Designing a minibinder against a bacterial phosphatase domain

A tryptophan sits beside a proline in a loop of our target, a bacterial phosphotyrosine protein phosphatase I domain-containing protein. That loop and the helices nearby form the site for an 89-residue minibinder. All structures and binding effects here are computed, and none has been tested experimentally.

The target: MKRTRVLFLCTANSARSQMAEAFLRKHGRGSFEPFSAGLKPSEINPLTIEVMRERGIDLEAEGHRSKGLVEEFLKEQVHVGYLITVCGGAEENCPIYPWAGVREFWDLEDPAALEGSRDERLALFREVRDRIESRVMDFVEEHSQNSRREPD

The starting binder: GEEEIIEEVLDKLKEILTPQQYEIVKEVARVLIEYYDVESPKAEEVLYKYVASYVKPENYEKAREIVRELFERVARRRGLPGRFGFGRR

Backbone model:
């Protein structure tokens, strides 16, 4: 059974793309092979780890790490069915990936950019997490329906 | 250094990229050159393909020339002998 490769891409691969990868793994019904990467990888944000644990997902136990787009994907010319950029702002200014079949842009606020108290930052991380989960579930529904055989 | 070469050569791309695309391309180039082997033709091909994904077809040849120049100048600065048969010394 061939699974569709999906690459989630943001700048640091420390929050949004990590969340998206994990939710697609959780909700994808075995139909997708999710990955994530960043242009300038660092480490997974501790708040990412925390808010995902609130949804029963232990990123560290699942082997998540911040990955470099160049180091892990561009160099090897890994082909993916979907590229999903999860950056905020204009799509034309997002990192890209040439070896993708379909490209989607999810305009999502960077929760790590907020300056504020821990509680304020956590609230934004939770909000972005929930938006990403919802969007991933919509993505699965849209593309699983397309694979269903019609009687005609 | 090599950072100066990257900046100087890639500055030519500002005519065909947005400012944000230029910064992204510059970072991709820096990582390919710093952490990956420039002796491999794959690094040059990867960067070209990356730039080409941003630009219009009429700019493909210009992008290819700029990317090639970058890798030639970096290789020359690193003293990579035998790449173009220059080893007369």
């Amino acid at each position: 059974m061939k699974r569709t490769r999906v690459l989630f891409l943001c700048t640091a691969n420390s929050a949004r793309s990590q969340m998206a990868e994990a939710f697609l793994r959780k909700h994808g019904r075995g139909s997708f092979e999710p990955f994530s990467a960043g242009l300038k990888p660092s480490e997974i944000n501790p708040l990412t780890i925390e808010v995902m644990r609130e949804r029963g997902i232990d990123l560290e136990a699942e082997g998540h790490r911040s990955k470099g787009l160049v180091e892990e994907f561009l160099k090897e010319q890994v082909h993916v069915g979907y590229l999903i950029t999860v950056c905020g702002g204009a799509e034309e200014n997002c990192p890209i990936y040439p070896w993708a079949g379909v490209r989607e842009f999810w305009d999502l606020e960077d929760p790590a950019a907020l300056e504020g108290s821990r509680d304020e930052r956590l609230a934004l991380f939770r909000e972005v997490r929930d938006r990403i989960e919802s969007r991933v579930m919509d993505f699965v529904e849209e593309h699983s329906q397309n694979s269903r055989r019609e009687p005609d | 250094g090599e950072e100066e070469i990257i900046e100087e050569v890639l500055d030519k791309l500002k005519e065909i990229l947005t400012p944000q695309q230029y910064e992204i391309v510059k970072e991709v180039a820096r990582v390919l050159i710093e952490y990956y082997d420039v002796e491999s033709p794959k690094a040059e091909e990867v960067l070209y393909k990356y730039v080409a994904s941003y630009v219009k077809p009429e700019n493909y040849e210009k992008a290819r020339e700029i990317v090639r120049e970058l890798f030639e100048r970096v290789a020359r600065r690193r003293g990579l002998p035998g790449r173009f048969g220059f080893g007369r010394r």

In the starting model, the binder's second helix lies across the target's Leu39, Val70 and Pro95, while its third meets the target's Leu74, Ile96, Pro98 and Trp99. Each new design mutates the best binder so far, the working design, and is compared with it.

Are Ile24Leu, Val28Ala, Tyr36Glu and Ser53Thr together favourable for binding?

Result: Unfavourable, by prediction, and we keep the starting binder. The variant has no reliable placement on the target. Before mutation, Ile24 rests on the target's Leu39 and Pro95, Val28 on its Val70 and Tyr36 on its Lys75, while Ser53 only grazes the site. Reshaping or trimming those nonpolar contacts may loosen the fit.

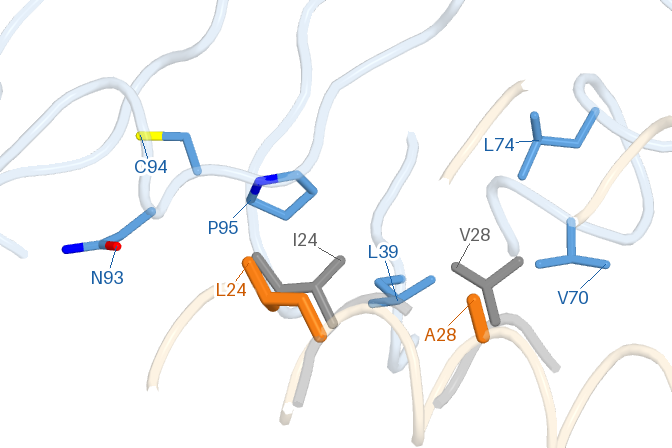
Ile24Leu and Val28Ala near the target's Leu39, Val70 and Pro95, with old side chains gray, new ones orange and target residues blue. These views use one predicted model apiece and draw its polar contacts as dashes; the discussion ignores those that don't recur across predictions.

Do Ile24Thr, Glu27His, Tyr50Trp and Tyr54Gln add up to a gain in affinity?

Result: No, predicted affinity falls sharply, and no convincing complex forms. The binder's Tyr50 and Tyr54 both lean on the target's Ile96, and they hydrogen-bond to the backbone of its Ile96 and Cys94, respectively. Replacing both could be costly, though the changes facing the target's Leu39 may contribute.

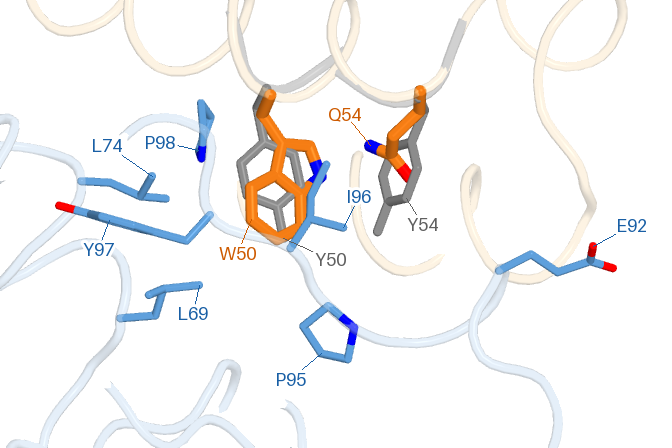
Tyr50Trp and Tyr54Gln overlaid on the earlier pose, near the target's Leu74, Ile96 and Pro98.

Does combining Gln20Glu, Leu32Val, Tyr36Ser and Val46Asn weaken the interaction?

Result: Yes, it is predicted to weaken greatly, leaving the binder's position uncertain. Leu32, Tyr36 and Val46 normally cover the target's Val70, Lys75 and Trp99, so smaller or more polar replacements probably bury less greasy surface. Gln20Glu also adds a charge beside the target's Asn93.

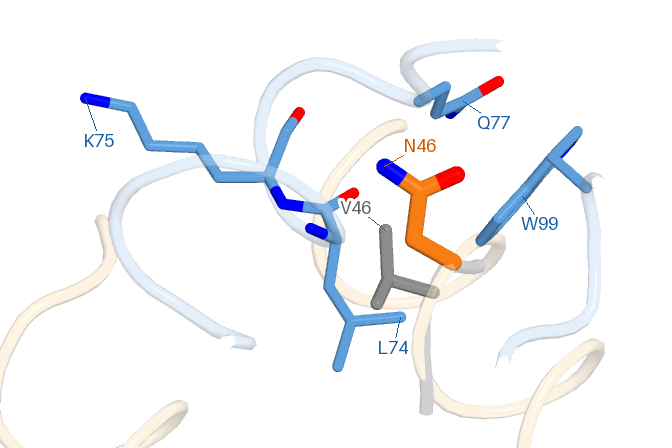
Val46Asn overlaid on the earlier pose, near the target's Leu74 and Trp99.

Can Thr18Ile, Gln21Met, Val46Thr and Tyr54Phe improve affinity?

Result: No, computed affinity drops steeply, with no dependable pose. The original Thr18, Gln21 and Tyr54 hydrogen-bond to the target's Asn93, Glu92 backbone and Cys94 backbone, and their replacements lack the polar groups for this. Val46Thr meanwhile brings a hydroxyl to the target's Trp99. Any of these could matter.

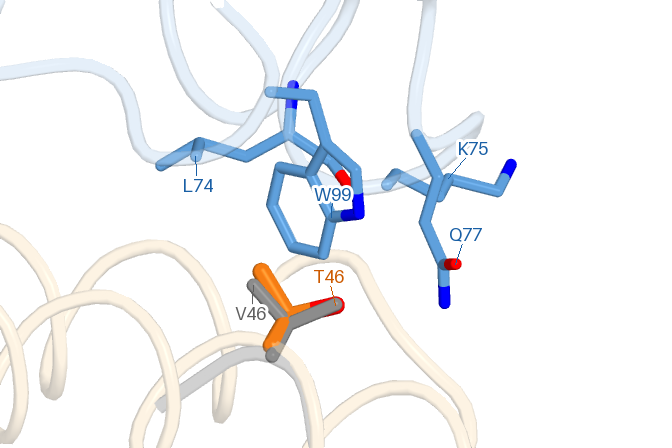
Val46Thr overlaid on the earlier pose, near the target's Leu74 and Trp99.

What is the best estimate for Thr18Asn with Glu39Ser: stronger, weaker or preserved binding?

Result: Stronger, by this estimate, and this becomes the working design. Asn18 hydrogen-bonds to the target's Asn93, as threonine does, and the binder's position 39 makes no lasting contact in either form. An amide suits an asparagine partner, but the contacts don't explain the gain.

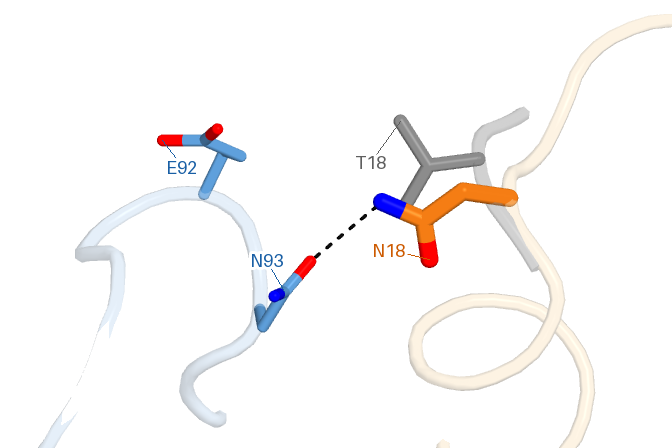
Thr18Asn beside the target's Glu92 and Asn93.

Suppose we introduce Ile24Val, Tyr50Asp and Tyr54Phe. Is binding predicted to drop?

Result: Yes, it is predicted to drop a long way, and the model cannot settle the binder in place. Aspartate offers a short, charged side chain where Tyr50 covers the target's Leu74, Ile96 and Pro98. Phe54 cannot hydrogen-bond to the target's Cys94, and Val24 has less reach toward its Leu39 and Pro95.

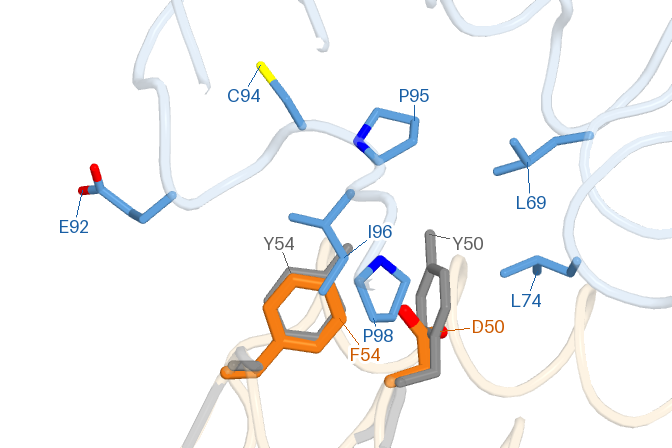
Tyr54Phe and Tyr50Asp overlaid on the earlier pose, near the target's Leu74, Cys94 and Ile96.

Is Ile24His favourable or unfavourable for binding?

Result: Favourable, by prediction, and it joins the working design. Histidine keeps isoleucine's contacts with the target's Leu39 and Pro95 and adds a hydrogen bond to the backbone of its Asn93. The binder's Val28 also reaches the target's Leu74. This mutation stands alone, so it earns the credit, plausibly because a flat, polar ring suits a spot where greasy side chains meet exposed backbone.

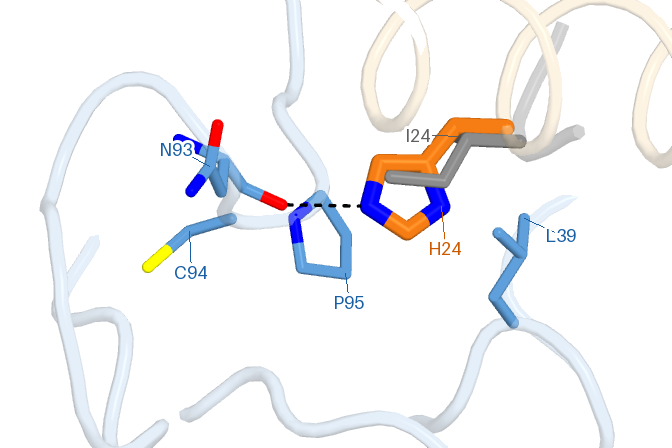
Ile24His among the target's Leu39, Asn93, Cys94 and Pro95.

Is Val28Met with Tyr50Leu a gain-of-affinity pair?

Result: No, modelled affinity is far lower, and no trustworthy pose emerges. Leucine is hydrophobic but cannot reproduce Tyr50's hydrogen bond to the target's Ile96. Methionine may also crowd the spot where Val28 fits against the target's Val70 and Leu74.

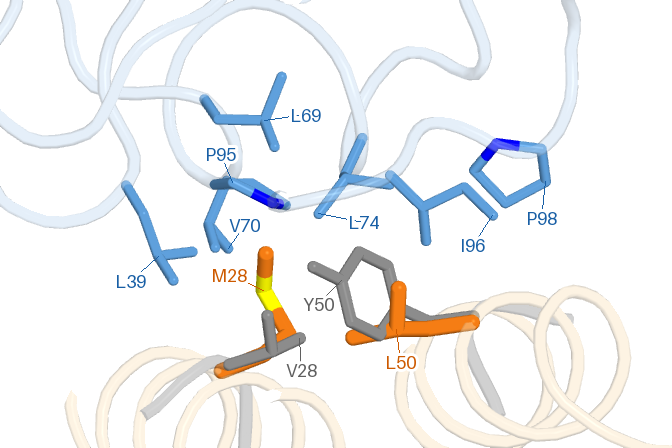
Tyr50Leu and Val28Met overlaid on the earlier pose, near the target's Val70, Leu74 and Ile96.

Do Tyr36Ala, Lys42Arg and Tyr54Asn weaken the interaction?

Result: Yes, the predicted interaction weakens, so we leave them behind. Ala36 loses touch with the target's Lys75, and Arg42 only skims its Lys75 and Gln77. Asn54 gives up the bond to the target's Cys94 and just brushes its Ile96. The hydrogen bonds from the binder's Asn18 and Gln21 vanish too, as does Ser53's contact, suggesting that the large rings help seat their neighbours.

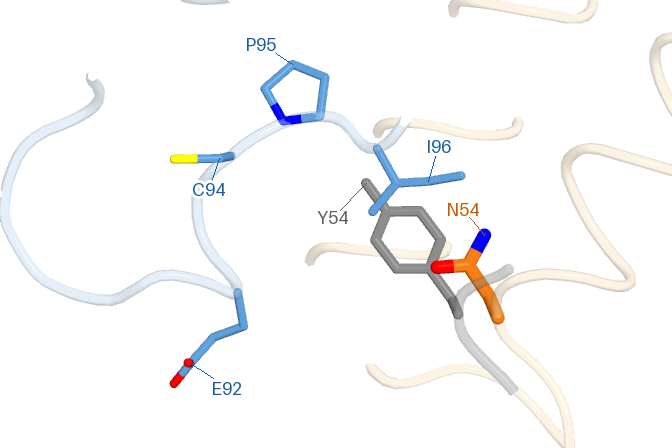
Tyr54Asn near the target's Glu92, Cys94, Pro95 and Ile96.

Would Glu45Val and Tyr50Arg improve this binder's affinity?

Result: No, expected affinity plunges, with no credible docked arrangement. The binder's Glu45 has no stable target contact to lose, which casts suspicion on Tyr50Arg. A flexible, charged arginine seems a poor substitute for a ring lying against the target's Leu74 and Ile96.

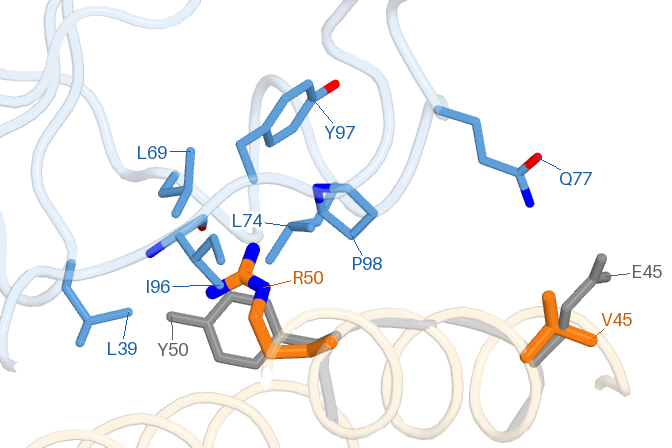
Tyr50Arg and Glu45Val overlaid on the earlier pose, with the target's Leu74, Gln77 and Ile96.

By our estimate, do Gln20Glu, Gln21Arg, Glu27Asp and Leu32Pro strengthen, weaken or preserve binding?

Result: They weaken it severely, by this estimate, and the pose is unresolved. Proline in place of Leu32, which touches the target's Val70, probably disturbs the second helix. Asp27 has less reach toward the target's Leu39 and Lys40, and both glutamines facing its Glu92 and Asn93 become charged.

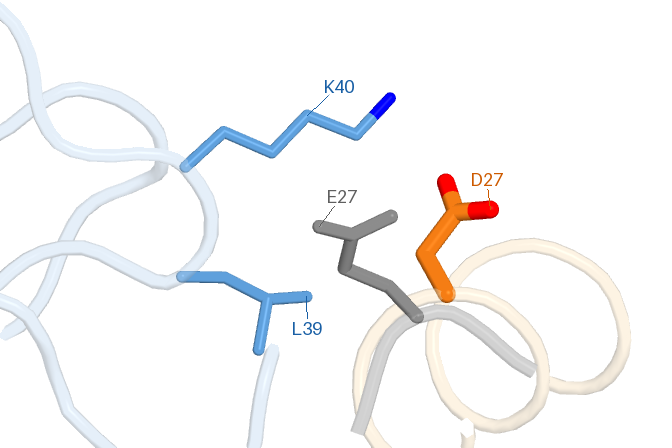
Glu27Asp overlaid on the earlier pose, beside the target's Leu39 and Lys40.

If we introduce Gln20Met, Gln21Arg, Glu27Asp and Leu32Phe, is binding predicted to drop?

Result: Yes, a large drop is predicted, again without a reliable pose. No proline is involved, so the shared Gln21Arg and Glu27Asp become suspects. Arginine may miss Gln21's bond to the target's Glu92 backbone, though phenylalanine could also be too bulky against its Val70.

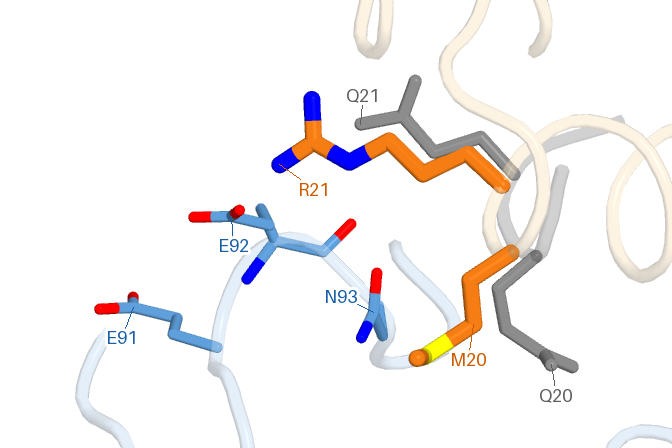
Gln21Arg and Gln20Met overlaid on the earlier pose, near the target's Glu91, Glu92 and Asn93.

Are Glu27Ile, Tyr36Phe, Lys62Arg and Leu80Gly favourable as a set?

Result: Favourable in the model, and all four carry forward. Ile27 keeps glutamate's contacts with the target's Leu39 and Lys40, and its hydrocarbon may suit the leucine and the lysine's stem better. Phe36 still rests on the target's Lys75, while binder positions 62 and 80 make no steady contact. The binder's His24 trades its hydrogen bond for contact with the target's Cys94, so that bond seems dispensable. No mutation can be credited alone.

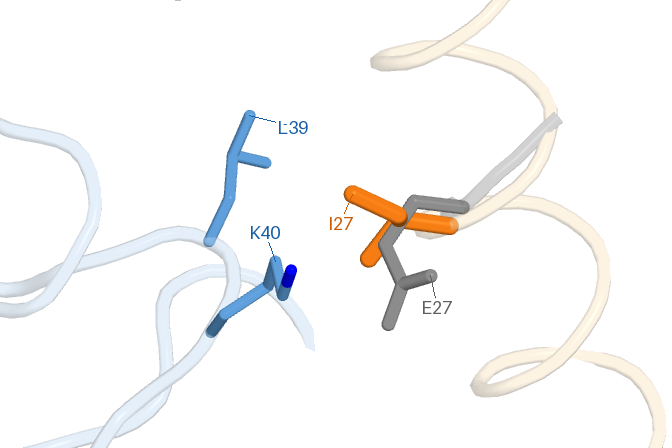
Glu27Ile beside the target's Leu39 and Lys40.

Do Asn18Met, His24Lys and Tyr35Lys bring a gain in affinity?

Result: No, they greatly reduce predicted affinity, and the binder has no well-defined placement. Met18 lacks the amide that bonds to the target's Asn93, and Lys24 puts a charge where a ring nestles against its Leu39, Cys94 and Pro95. Tyr35Lys replaces a ring touching the target's Glu71, but its effect cannot be separated here.

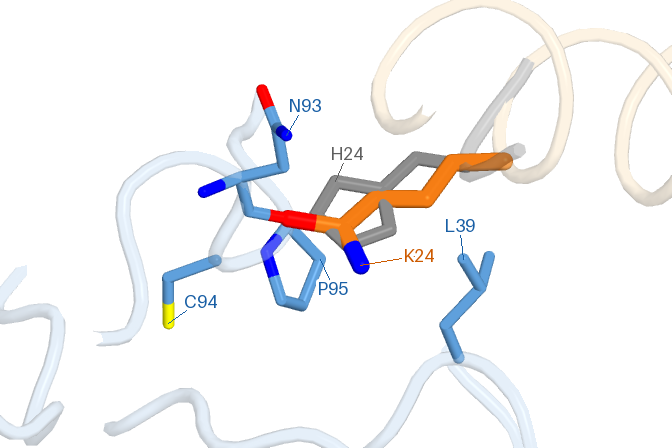
His24Lys among the target's Leu39, Asn93, Cys94 and Pro95.

Do Tyr22Arg, Tyr35Lys and Asn59Lys weaken the interaction?

Result: No, the modelled interaction tightens, and this is the new working design. Lys35 turns simple contact with the target's Glu71 into a salt bridge, while the binder's Tyr50 slips away from the target's Pro98. Binder positions 22 and 59 hold no steady contact, so the bridge is a plausible but unisolated cause. The previous design's loss now looks more attributable to Asn18Met or His24Lys.

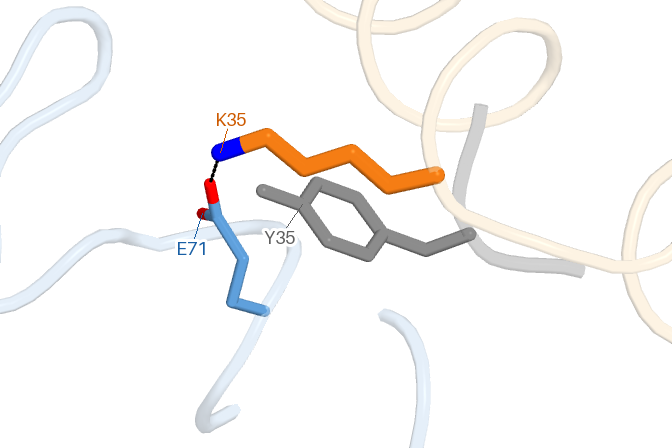
Tyr35Lys beside the target's Glu71.

Could Lys35Val and Lys49Pro improve affinity?

Result: No, predicted affinity is about steady, and the working design stays. Val35 exchanges the salt bridge for contact with the target's Lys75, and Pro49 meets its Pro98 and Trp99 as lysine does. The binder's Tyr50 regains the target's Pro98 but loses its hydrogen bond, and Phe36 leaves the target's Glu71. The changes may offset each other, and neither polar link appears essential.

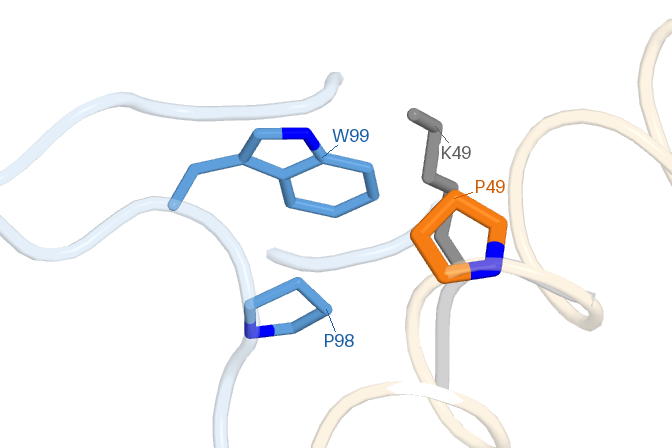
Lys49Pro beside the target's Pro98 and Trp99.

What is the estimate for Gln20Lys with Ser53Tyr: stronger, weaker or preserved binding?

Result: Weaker, by this estimate, so neither is kept. Lys20 still touches the target's Asn93, and Tyr53 keeps serine's contact with its Ile96 while adding packing and a hydrogen bond with its Arg103. However, the binder's Tyr54 loses its bond to the target's Cys94, and Phe36 loses the target's Glu71. The new ring may nudge the binder out of a better fit.

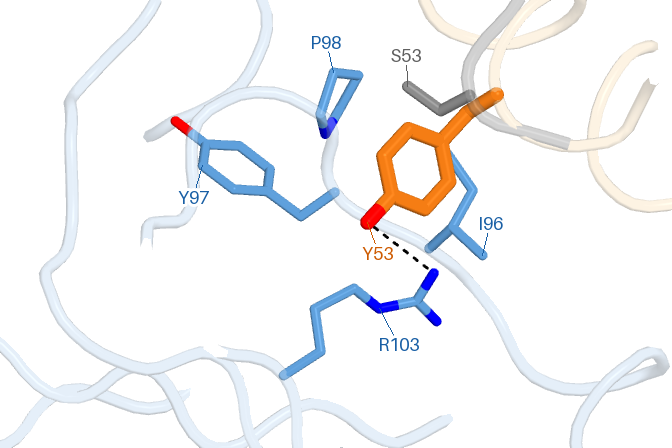
Ser53Tyr near the target's Ile96, Tyr97, Pro98 and Arg103.

The best design overall carries Thr18Asn, Tyr22Arg, Ile24His, Glu27Ile, Tyr35Lys, Tyr36Phe, Glu39Ser, Asn59Lys, Lys62Arg and Leu80Gly. It is predicted to bind far better than the start, with a confidently modelled interface.

Its sequence: GEEEIIEEVLDKLKEILNPQQREHVKIVARVLIEKFDVSSPKAEEVLYKYVASYVKPEKYERAREIVRELFERVARRRGGPGRFGFGRR

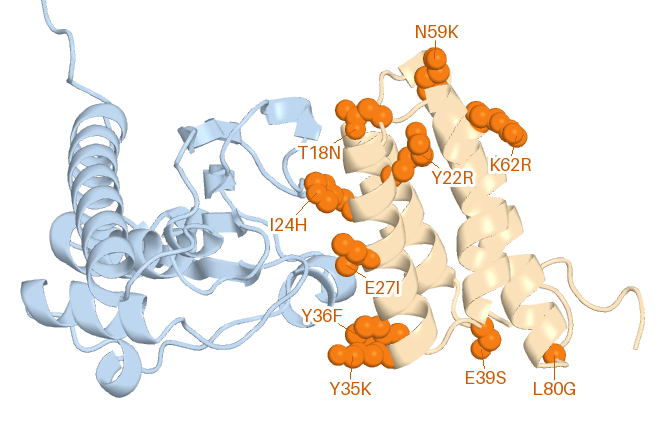
The final complex, with the target pale blue, the binder pale orange and side chains that differ from the start as orange spheres.

So what does this target want? The predictions favour tyrosines at binder positions 50 and 54, with rings against the target's Ile96 and hydrogen bonds to the backbone of its Ile96 and Cys94. Every design replacing either fares worse, though always alongside other mutations. They also favour histidine at 24, the only isolated gain, against the target's Leu39, Cys94 and Pro95.

Around these, the predictions favour aliphatic side chains at binder positions 27, 28, 31, 32 and 46, covering the target's Leu39, Val70, Leu74 and Trp99, and an aromatic ring at 36 against its Lys75. Neutral amides at 18, 20 and 21 suit the edge formed by the target's Glu92 and Asn93. Lysine at 35 complements its Glu71, although valine there is tolerated in a design that also has proline at 49.

The predictions argue against charges at binder positions 24 and 50, shrinking the rings at 36 and 54, making position 46 polar, and adding bulk at 53 that may unsettle the contacts already in place.